# Fitting a nanobody to the helices of Brucella ribonuclease 3

An arginine projects from a helix in the RNase III domain of *Brucella abortus* ribonuclease 3, the lone positive charge in a site rich in glutamates and hydrophobic side chains. This surface was the target for a series of nanobody variants.

Target sequence: ASILEERTGHRFLNLKRLERALTHSSVQAPARANYERLEFLGDRVLGLTVAEMLFEAFPEASEGELSVRLNALVNAETCAAIADEIGLADLIHTGSDIKSLNDKRLLNVRADVVEALIATIYLDGG

Starting nanobody: EVQLVESGGGLVQPGGSLRLSCAASGFTLYHGILYWVRQAPGKGLEWVSEIASLNGYIKYPDSVKGRFTISRDNAKNTLYLQMNSLRPEDTAVYYCAKLTLSFDLTLGFYRGQGTLVTVSS

Here is the predicted structure of the unmutated complex.
């Protein structure tokens, strides 16, 4: 927890939620104990935040142009790059079978955890 | 270390053509939003092409539309700008650039050192 607080600049207020955000579905646990529900919320938080930035940064852009830019900035590849920036791979809790996954599947896991972390930060203080 | 290195600039006569290259190291060019921008003497930055890497969206301002073509080679991690029918007003330092998102949810704009294009008789 303290390493992640240093890397993100956020103090996590609900450690059970943080544990959930870092837990892949390959871990044998109830479905609500992994990151999937948090990822769902975090995807929307990320999308809203970036959409607002694009709206302000490109005041002459059409809705279609804003949407294309949003999709180019909010995707699995970008989220995986963010995960690498904060050194997330060593902190994700996974089951034994995840090691057989190819690099693309592991990219998606890193991306999903970033979105779950964003949700955790959002729920701590909005 | 993250680097963008432009090349291919030079002196060309009006009506001529040049192809600029941008080699990236330390990150990939297949995600994010990629640009060619230019800065003419005494002027601010002007974008001249835009490509959104994952959905094939490409845009040009009217000043260069039909004359310039942006493309990329993901295998070589290289962005290109084909410039045709060059005019003296195209004289500028040309930069490649990448817009991407950082964890603090800010947009980062990374660019290289530029390559000079001079269009003159």
């Amino acid at each position: 927890a303290s390493i992640l607080e240093e890397r993100t600049g956020h103090r996590f207020l609900n450690l059970k939620r943080l544990e959930r955000a870092l837990t892949h579905s390959s871990v044998q646990a109830p479905a609500r104990a992994n990151y999937e529900r948090l990822e769902f919320l975090g995807d929307r938080v990320l999308g809203l935040t970036v959409a607002e930035m694009l709206f302000e940064a490109f005041p002459e852009a059409s809705e279609g142009e804003l949407s294309v830019r949003l999709n180019a900035l909010v995707n699995a590849e970008t989220c995986a790059a963010i995960a690498d920036e904060i050194g997330l791979a060593d902190l994700i809790h996974t089951g034994s079978d995840i090691k057989s996954l190819n690099d693309k599947r592991l990219l998606n896991v890193r991306a999903d955890v970033v979105e779950a972390l964003i949700a955790t930060i959002y729920l701590d203080g909005g | 270390e993250v680097q963008l290195v432009e090349s291919g600039g030079g002196l060309v006569q009006p009506g001529g053509s040049l192809r600029l290259s941008c080699a990236a190291s330390g990150f990939t060019l297949y995600h994010g939003i990629l640009y060619w921008v230019r800065q003419a003497p005494g002027k601010g930055l002007e974008w001249v092409s835009e490509i959104a890497s994952l959905n094939g969206y490409i845009k040009y301002p009217d000043s260069v539309k039909g004359r310039f073509t942006i493309s990329r080679d993901n295998a070589k991690n290289t962005l290109y700008l084909q410039m045709n029918s060059l005019r003296p007003e195209d004289t500028a330092v040309y930069y490649c650039a990448k817009l991407t998102l950082s964890f603090d949810l800010t947009l980062g704009f990374y660019r290289g050192q530029g390559t000079l294009v001079t269009v003159s008789s």

All structures and outcomes here were predicted by computer, and none was measured. Residues are numbered sequentially along each chain, without an antibody scheme.

In the starting model, that arginine, Arg69, formed a salt bridge with the binder's Glu50 in CDR2. CDR1 lay against the target's Glu77, while CDR3 covered a hydrophobic stretch. Each variant was built on and compared with the best design so far, called the template.

## The edges of the interface

The variant p.Tyr57His/p.Leu105Gln/p.Thr106Tyr scored below the starting design, which remained the template. The binder's Tyr57 had rested on target Val68 and its Leu105 on target Thr49, while its Thr106 only grazed target Met53. The variant could not be placed reliably, so its contacts are uncertain. More polar side chains at 57 and 105 may have suited those surfaces less well, but no single swap can be blamed.

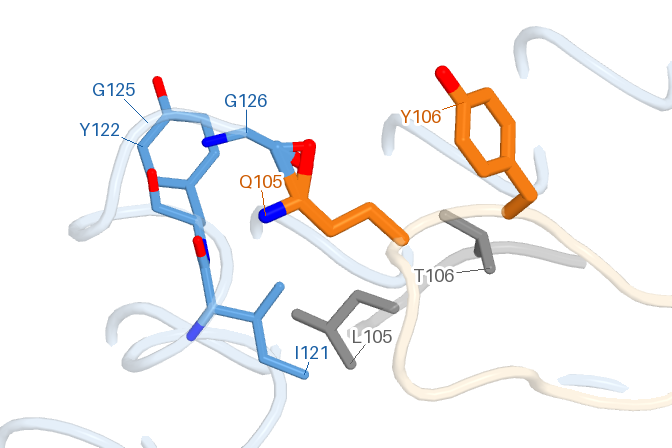
The swaps p.Leu105Gln/p.Thr106Tyr, with the old binder laid onto the new pose, show old side chains in gray, new ones in orange, and target Ile121 and Tyr122 in blue. Each close-up shows one of several predicted models, with close polar atoms joined by dashes; some don't hold up in repeat predictions, and the text doesn't count them.

With p.Tyr30Ser/p.His31Tyr/p.Asn55Ser, the modelled interaction got slightly stronger, and this became the template. The binder's Tyr31 covered the same target residues as the histidine had (Glu77, Thr78 and Ala81), perhaps more fully with its larger ring. Its Ser30 gave up the old packing against Glu77, and its Ser55 lost a hydrogen bond to the backbone of target Val68. Elsewhere, binder Tyr57 gained a hydrogen bond to target Glu65. The small net gain belongs to the swaps as a group.

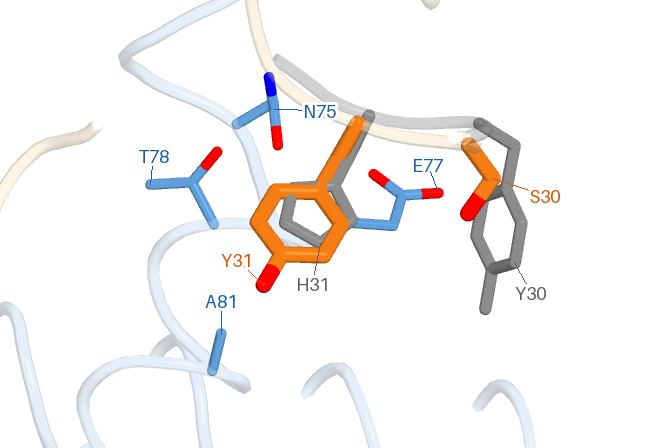
The swaps p.Tyr30Ser/p.His31Tyr are shown beside target Asn75, Glu77, Thr78 and Ala81.

## CDR1 and CDR3 around the target's Thr78 and Ile82

The combination p.Leu54Gly/p.Leu101Ile/p.Ser102Asn scored about level with the template and was not kept. Glycine removed the binder's contact with target Asn75. Isoleucine at 101 met target Val50, Thr78 and Ile82 just as leucine had, and position 102 stayed on the fringe. Binder Phe103 also reached target Val114, so small gains and losses may have cancelled.

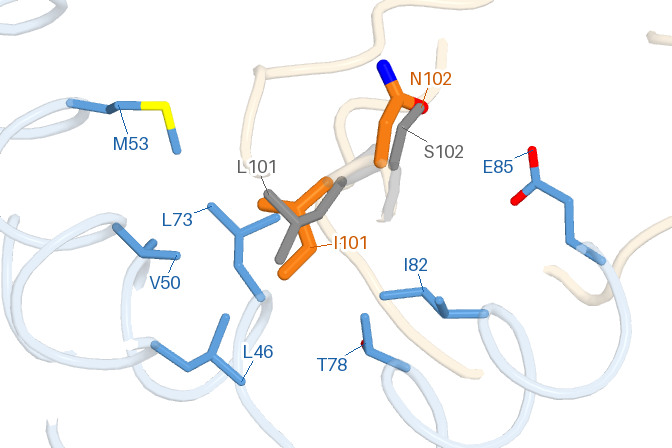
The swaps p.Leu101Ile/p.Ser102Asn appear with target Val50, Thr78, Ile82 and Glu85.

The variant p.Tyr31Val/p.Gly32Glu/p.Ser102Ala was a far poorer predicted binder and was dropped. In the template, Tyr31 lay across target Glu77, Thr78 and Ala81, and the binder's Gly32 made a backbone-to-backbone hydrogen bond with target Ala72. No dependable arrangement emerged after the swaps. Plausibly, valine covered too little surface, or glutamate added bulk and charge where the backbones had approached closely.

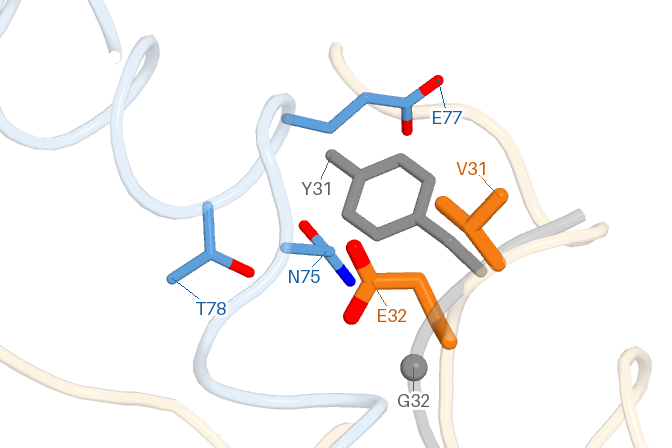
The swaps p.Tyr31Val/p.Gly32Glu are drawn near target Asn75, Glu77 and Thr78, with the old binder overlaid on the new pose.

On its own, p.Ser102His left predicted binding essentially unchanged, and the template stood. Like serine, histidine only brushed target Ile82 and Glu85, suggesting that this side chain had little to do at the interface. The binder's Leu54 shifted from target Asn75 to Asn71.

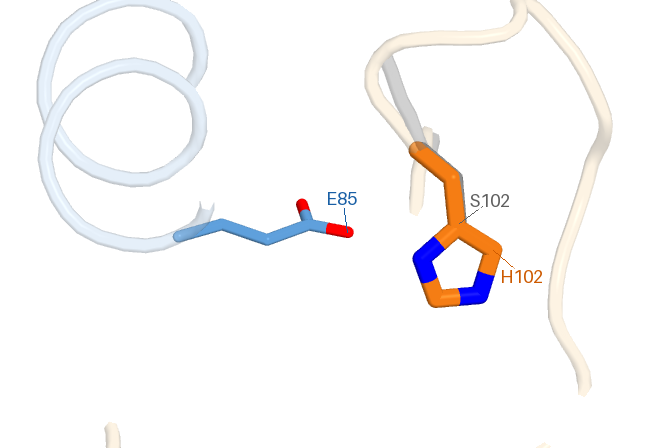
The swap p.Ser102His is shown next to target Glu85.

The pair p.Leu54Gly/p.Phe103Tyr was expected neither to help nor to hurt, and was set aside. Position 54 again lost touch with target Asn75. The binder's Phe103 had nestled among target Thr8, Ile82, Ile86, Leu117 and Ile121. Tyrosine kept Thr8 and Ile86 but traded the rest for packing and a backbone hydrogen bond with target Glu85. That polar contact may have offset the lost hydrophobic ones.

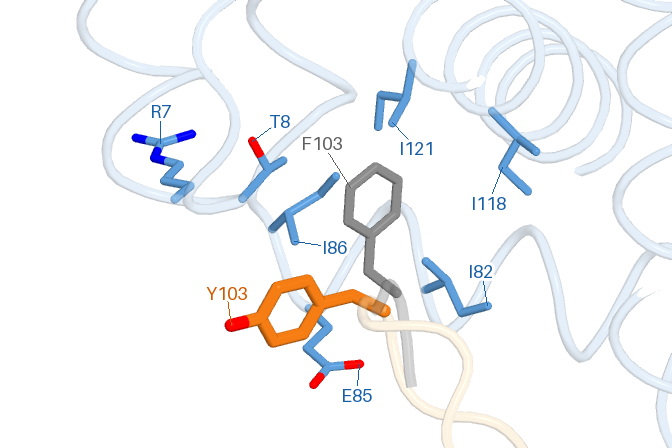
The swap p.Phe103Tyr is seen among target Thr8, Ile82, Glu85, Ile86 and Ile121.

Made alone, p.Leu101Ile scored much like the template and was not adopted. The side chain stayed on target Val50 but moved from Thr78 and Ile82 toward Leu73. Binder Phe103 picked up target Val114, while the hydrogen bond between binder Gly32 and target Ala72 disappeared. Losing that bond was evidently tolerable in this setting.

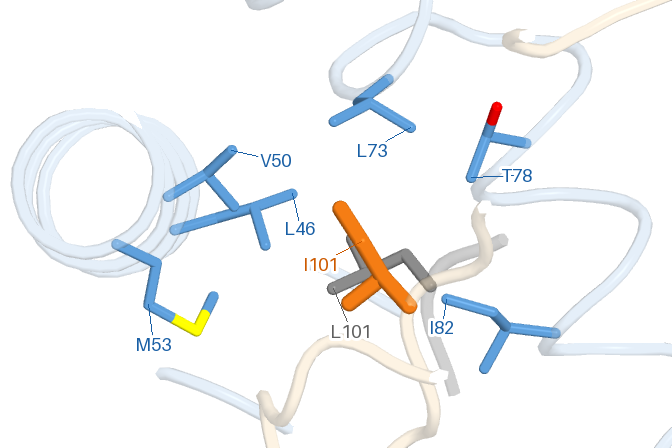
The swap p.Leu101Ile is framed by target Val50, Leu73, Thr78 and Ile82.

## CDR3 along the target's Met53 helix

The variant p.Leu101Ile/p.Leu107Phe was a better predicted binder and became the template. Its Ile101 sat against target Val50 and Ile82. At binder position 107, leucine had reached only target Met53, whereas phenylalanine extended to Leu54 and Ala57 as well. A broad aromatic face suits such a nonpolar strip of helix and probably contributed, although the two swaps may have worked together.

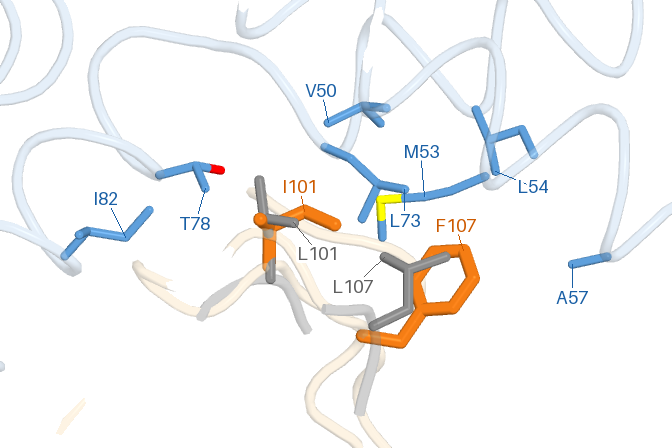
The swaps p.Leu101Ile/p.Leu107Phe are shown with target Val50, Met53, Leu54, Ala57 and Ile82.

The modelled interaction got weaker with p.Tyr31Leu/p.Ile101Val/p.Phe107Trp, so the template was retained. Binder Leu31 held on to target Glu77 but no longer reached Thr78 or Ala81. The smaller Val101 left target Ile82 for Met53 and Leu73, and the bulkier Trp107 added Leu73 to the phenylalanine's partners. Binder Gly32 lost its backbone hydrogen bond, and CDR2 lost some packing on target Val68 and Glu65. Together, the size changes may have altered how the nanobody sat.

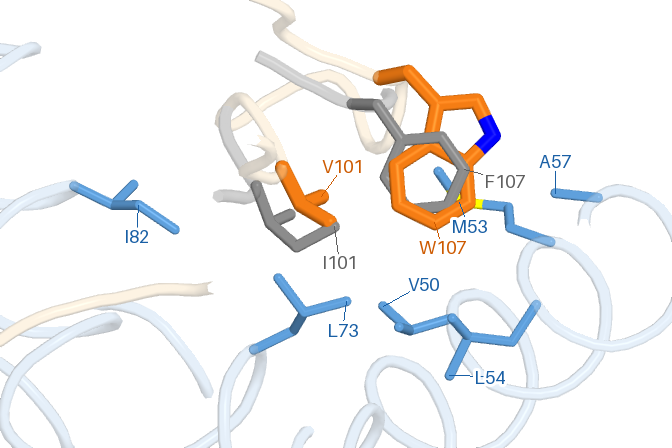
The swaps p.Ile101Val/p.Phe107Trp appear beside target Val50, Met53, Leu54, Ala57 and Leu73.

The pair p.Ala52Val/p.Leu105Ile was predicted to diminish binding and was discarded. Locally, both swaps added contact: binder Val52 leaned on target Arg69, and binder Ile105 touched target Leu46 and Ile118 as well as Thr49. However, the binder's Ser55 and Tyr57 lost their packing on target Val68 and Glu65, respectively. One reading is that a closer fit in one place displaced useful contacts in another.

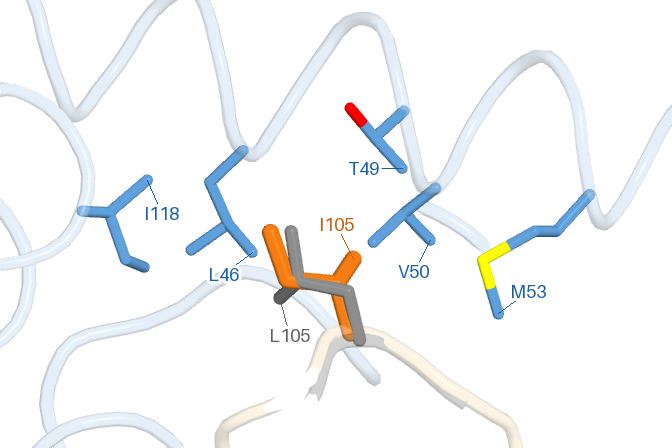
The swap p.Leu105Ile is drawn with target Leu46, Thr49, Val50, Met53 and Ile118.

## Around the target's Glu85 and Ile86

The single swap p.Gly108Glu was predicted to boost binding and was carried into the template. Glycine at this CDR3 position had made no lasting contact, and the new glutamate lay near target Glu85. Like charges should repel, so the contacts do not explain the gain. Replacing a flexible glycine might have steadied the loop, but that is conjecture.

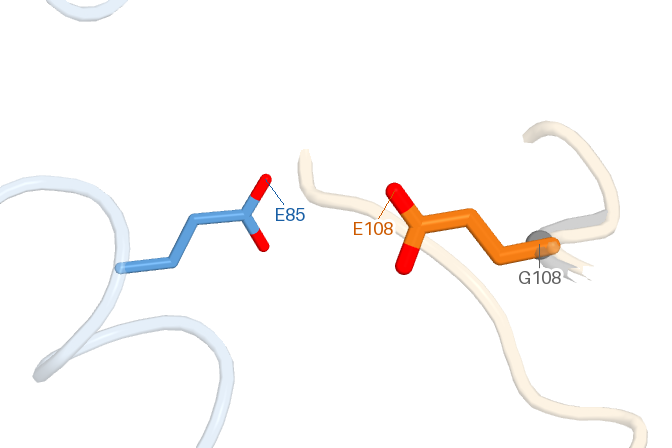
The swap p.Gly108Glu is shown near target Glu85.

The variant p.Tyr31Ser/p.Gly32Tyr/p.Phe103Ile scored far below the template and went no further. Binder Ser31 replaced the ring's packing with hydrogen bonds to target Asn75 and Glu77. Its neighbour Tyr32 lost the backbone bond to target Ala72 and only skimmed the surface. In CDR3, Ile103 kept target Thr8, Ile82 and Ile86 but fell short of Val114, Leu117 and Ile121. New hydrogen bonds apparently could not make up for disruption in both loops, though each swap's share is unknown.

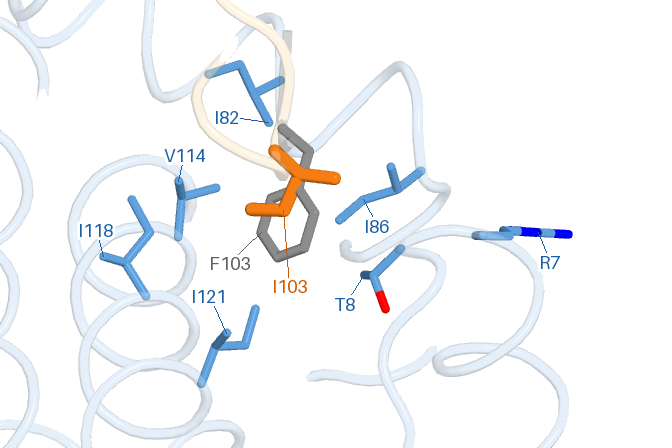
The swap p.Phe103Ile is seen among target Thr8, Ile82, Ile86, Val114 and Ile121.

## The patch around the target's Val50 and Met53

The reversal p.Phe107Leu weakened the modelled interaction, so phenylalanine stayed. Leucine touched only target Met53, giving up Leu54 and Ala57, and binder Phe103 slipped away from target Val114. Because this swap came alone, it supports the idea that the ring's longer reach mattered.

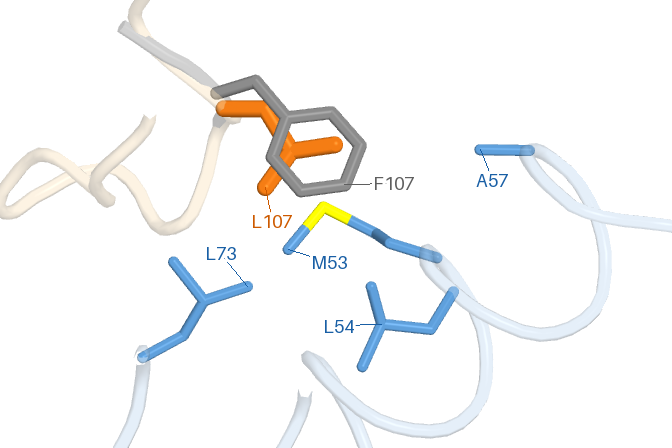
The swap p.Phe107Leu appears against target Met53, Leu54, Ala57 and Leu73.

The reversal p.Ile101Leu was expected to hurt, and isoleucine was kept. Leucine retained target Val50 but exchanged Thr78 and Ile82 for Leu73, and binder Phe103 again lost target Val114. The two isomers had scored alike in an earlier template, so the preference for isoleucine probably depended on its surroundings, which now included the binder's Phe107 and Glu108.

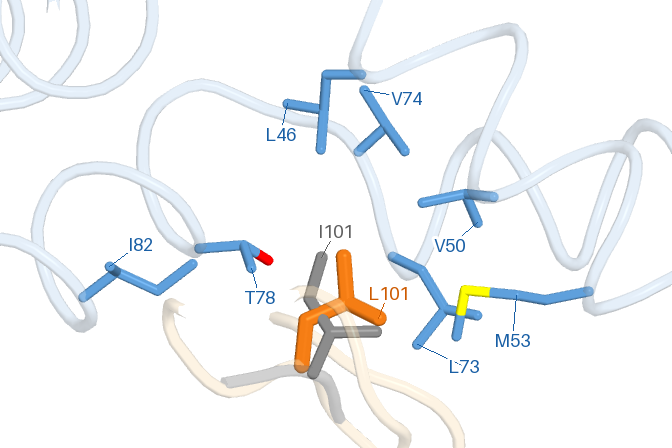
The swap p.Ile101Leu is shown among target Val50, Leu73, Thr78 and Ile82.

## The whole interface

The best design overall was p.Tyr30Ser/p.His31Tyr/p.Asn55Ser/p.Leu101Ile/p.Leu107Phe/p.Gly108Glu. It scored far above the start, and its interface was predicted with moderate confidence.

Final nanobody: EVQLVESGGGLVQPGGSLRLSCAASGFTLSYGILYWVRQAPGKGLEWVSEIASLSGYIKYPDSVKGRFTISRDNAKNTLYLQMNSLRPEDTAVYYCAKLTISFDLTFEFYRGQGTLVTVSS

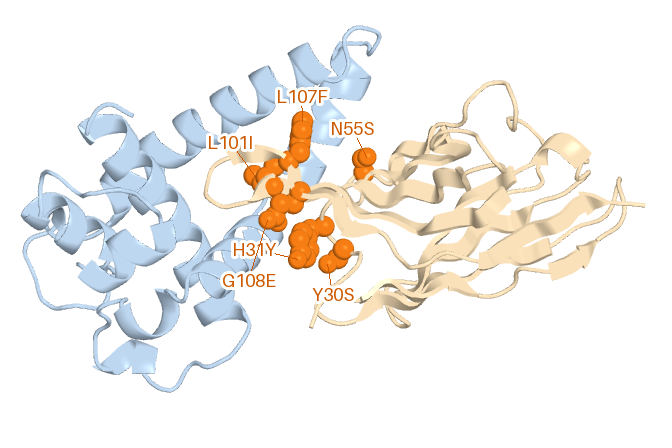
The whole final complex has the target in pale blue, the binder in pale orange, and side chains that differ from the start as orange spheres.

Against this target, the predictions favor a hydrophobic CDR3 of well-matched shape. That means phenylalanine at 107 along target Met53, Leu54 and Ala57, accompanied by isoleucine at 101 between target Val50 and Ile82. An aromatic ring at 103 suits the surface by target Ile86, and leucine is the safer choice at 105. Glutamate is favored over glycine at 108 for unclear reasons, while binder positions 54 and 102 appear forgiving.

In CDR1, the favored pattern is tyrosine at 31 over target Glu77, Thr78 and Ala81, followed by glycine at 32 against target Ala72. In CDR2, Tyr57 lies on target Glu65 and Val68, and the binder's Glu50 and Lys59 form salt bridges with target Arg69 and Glu65, though neither bridge was varied.

The predictions argue against combinations that shrink binder position 31, especially while adding a large side chain at 32, and against gaining local contacts at the expense of CDR2's packing.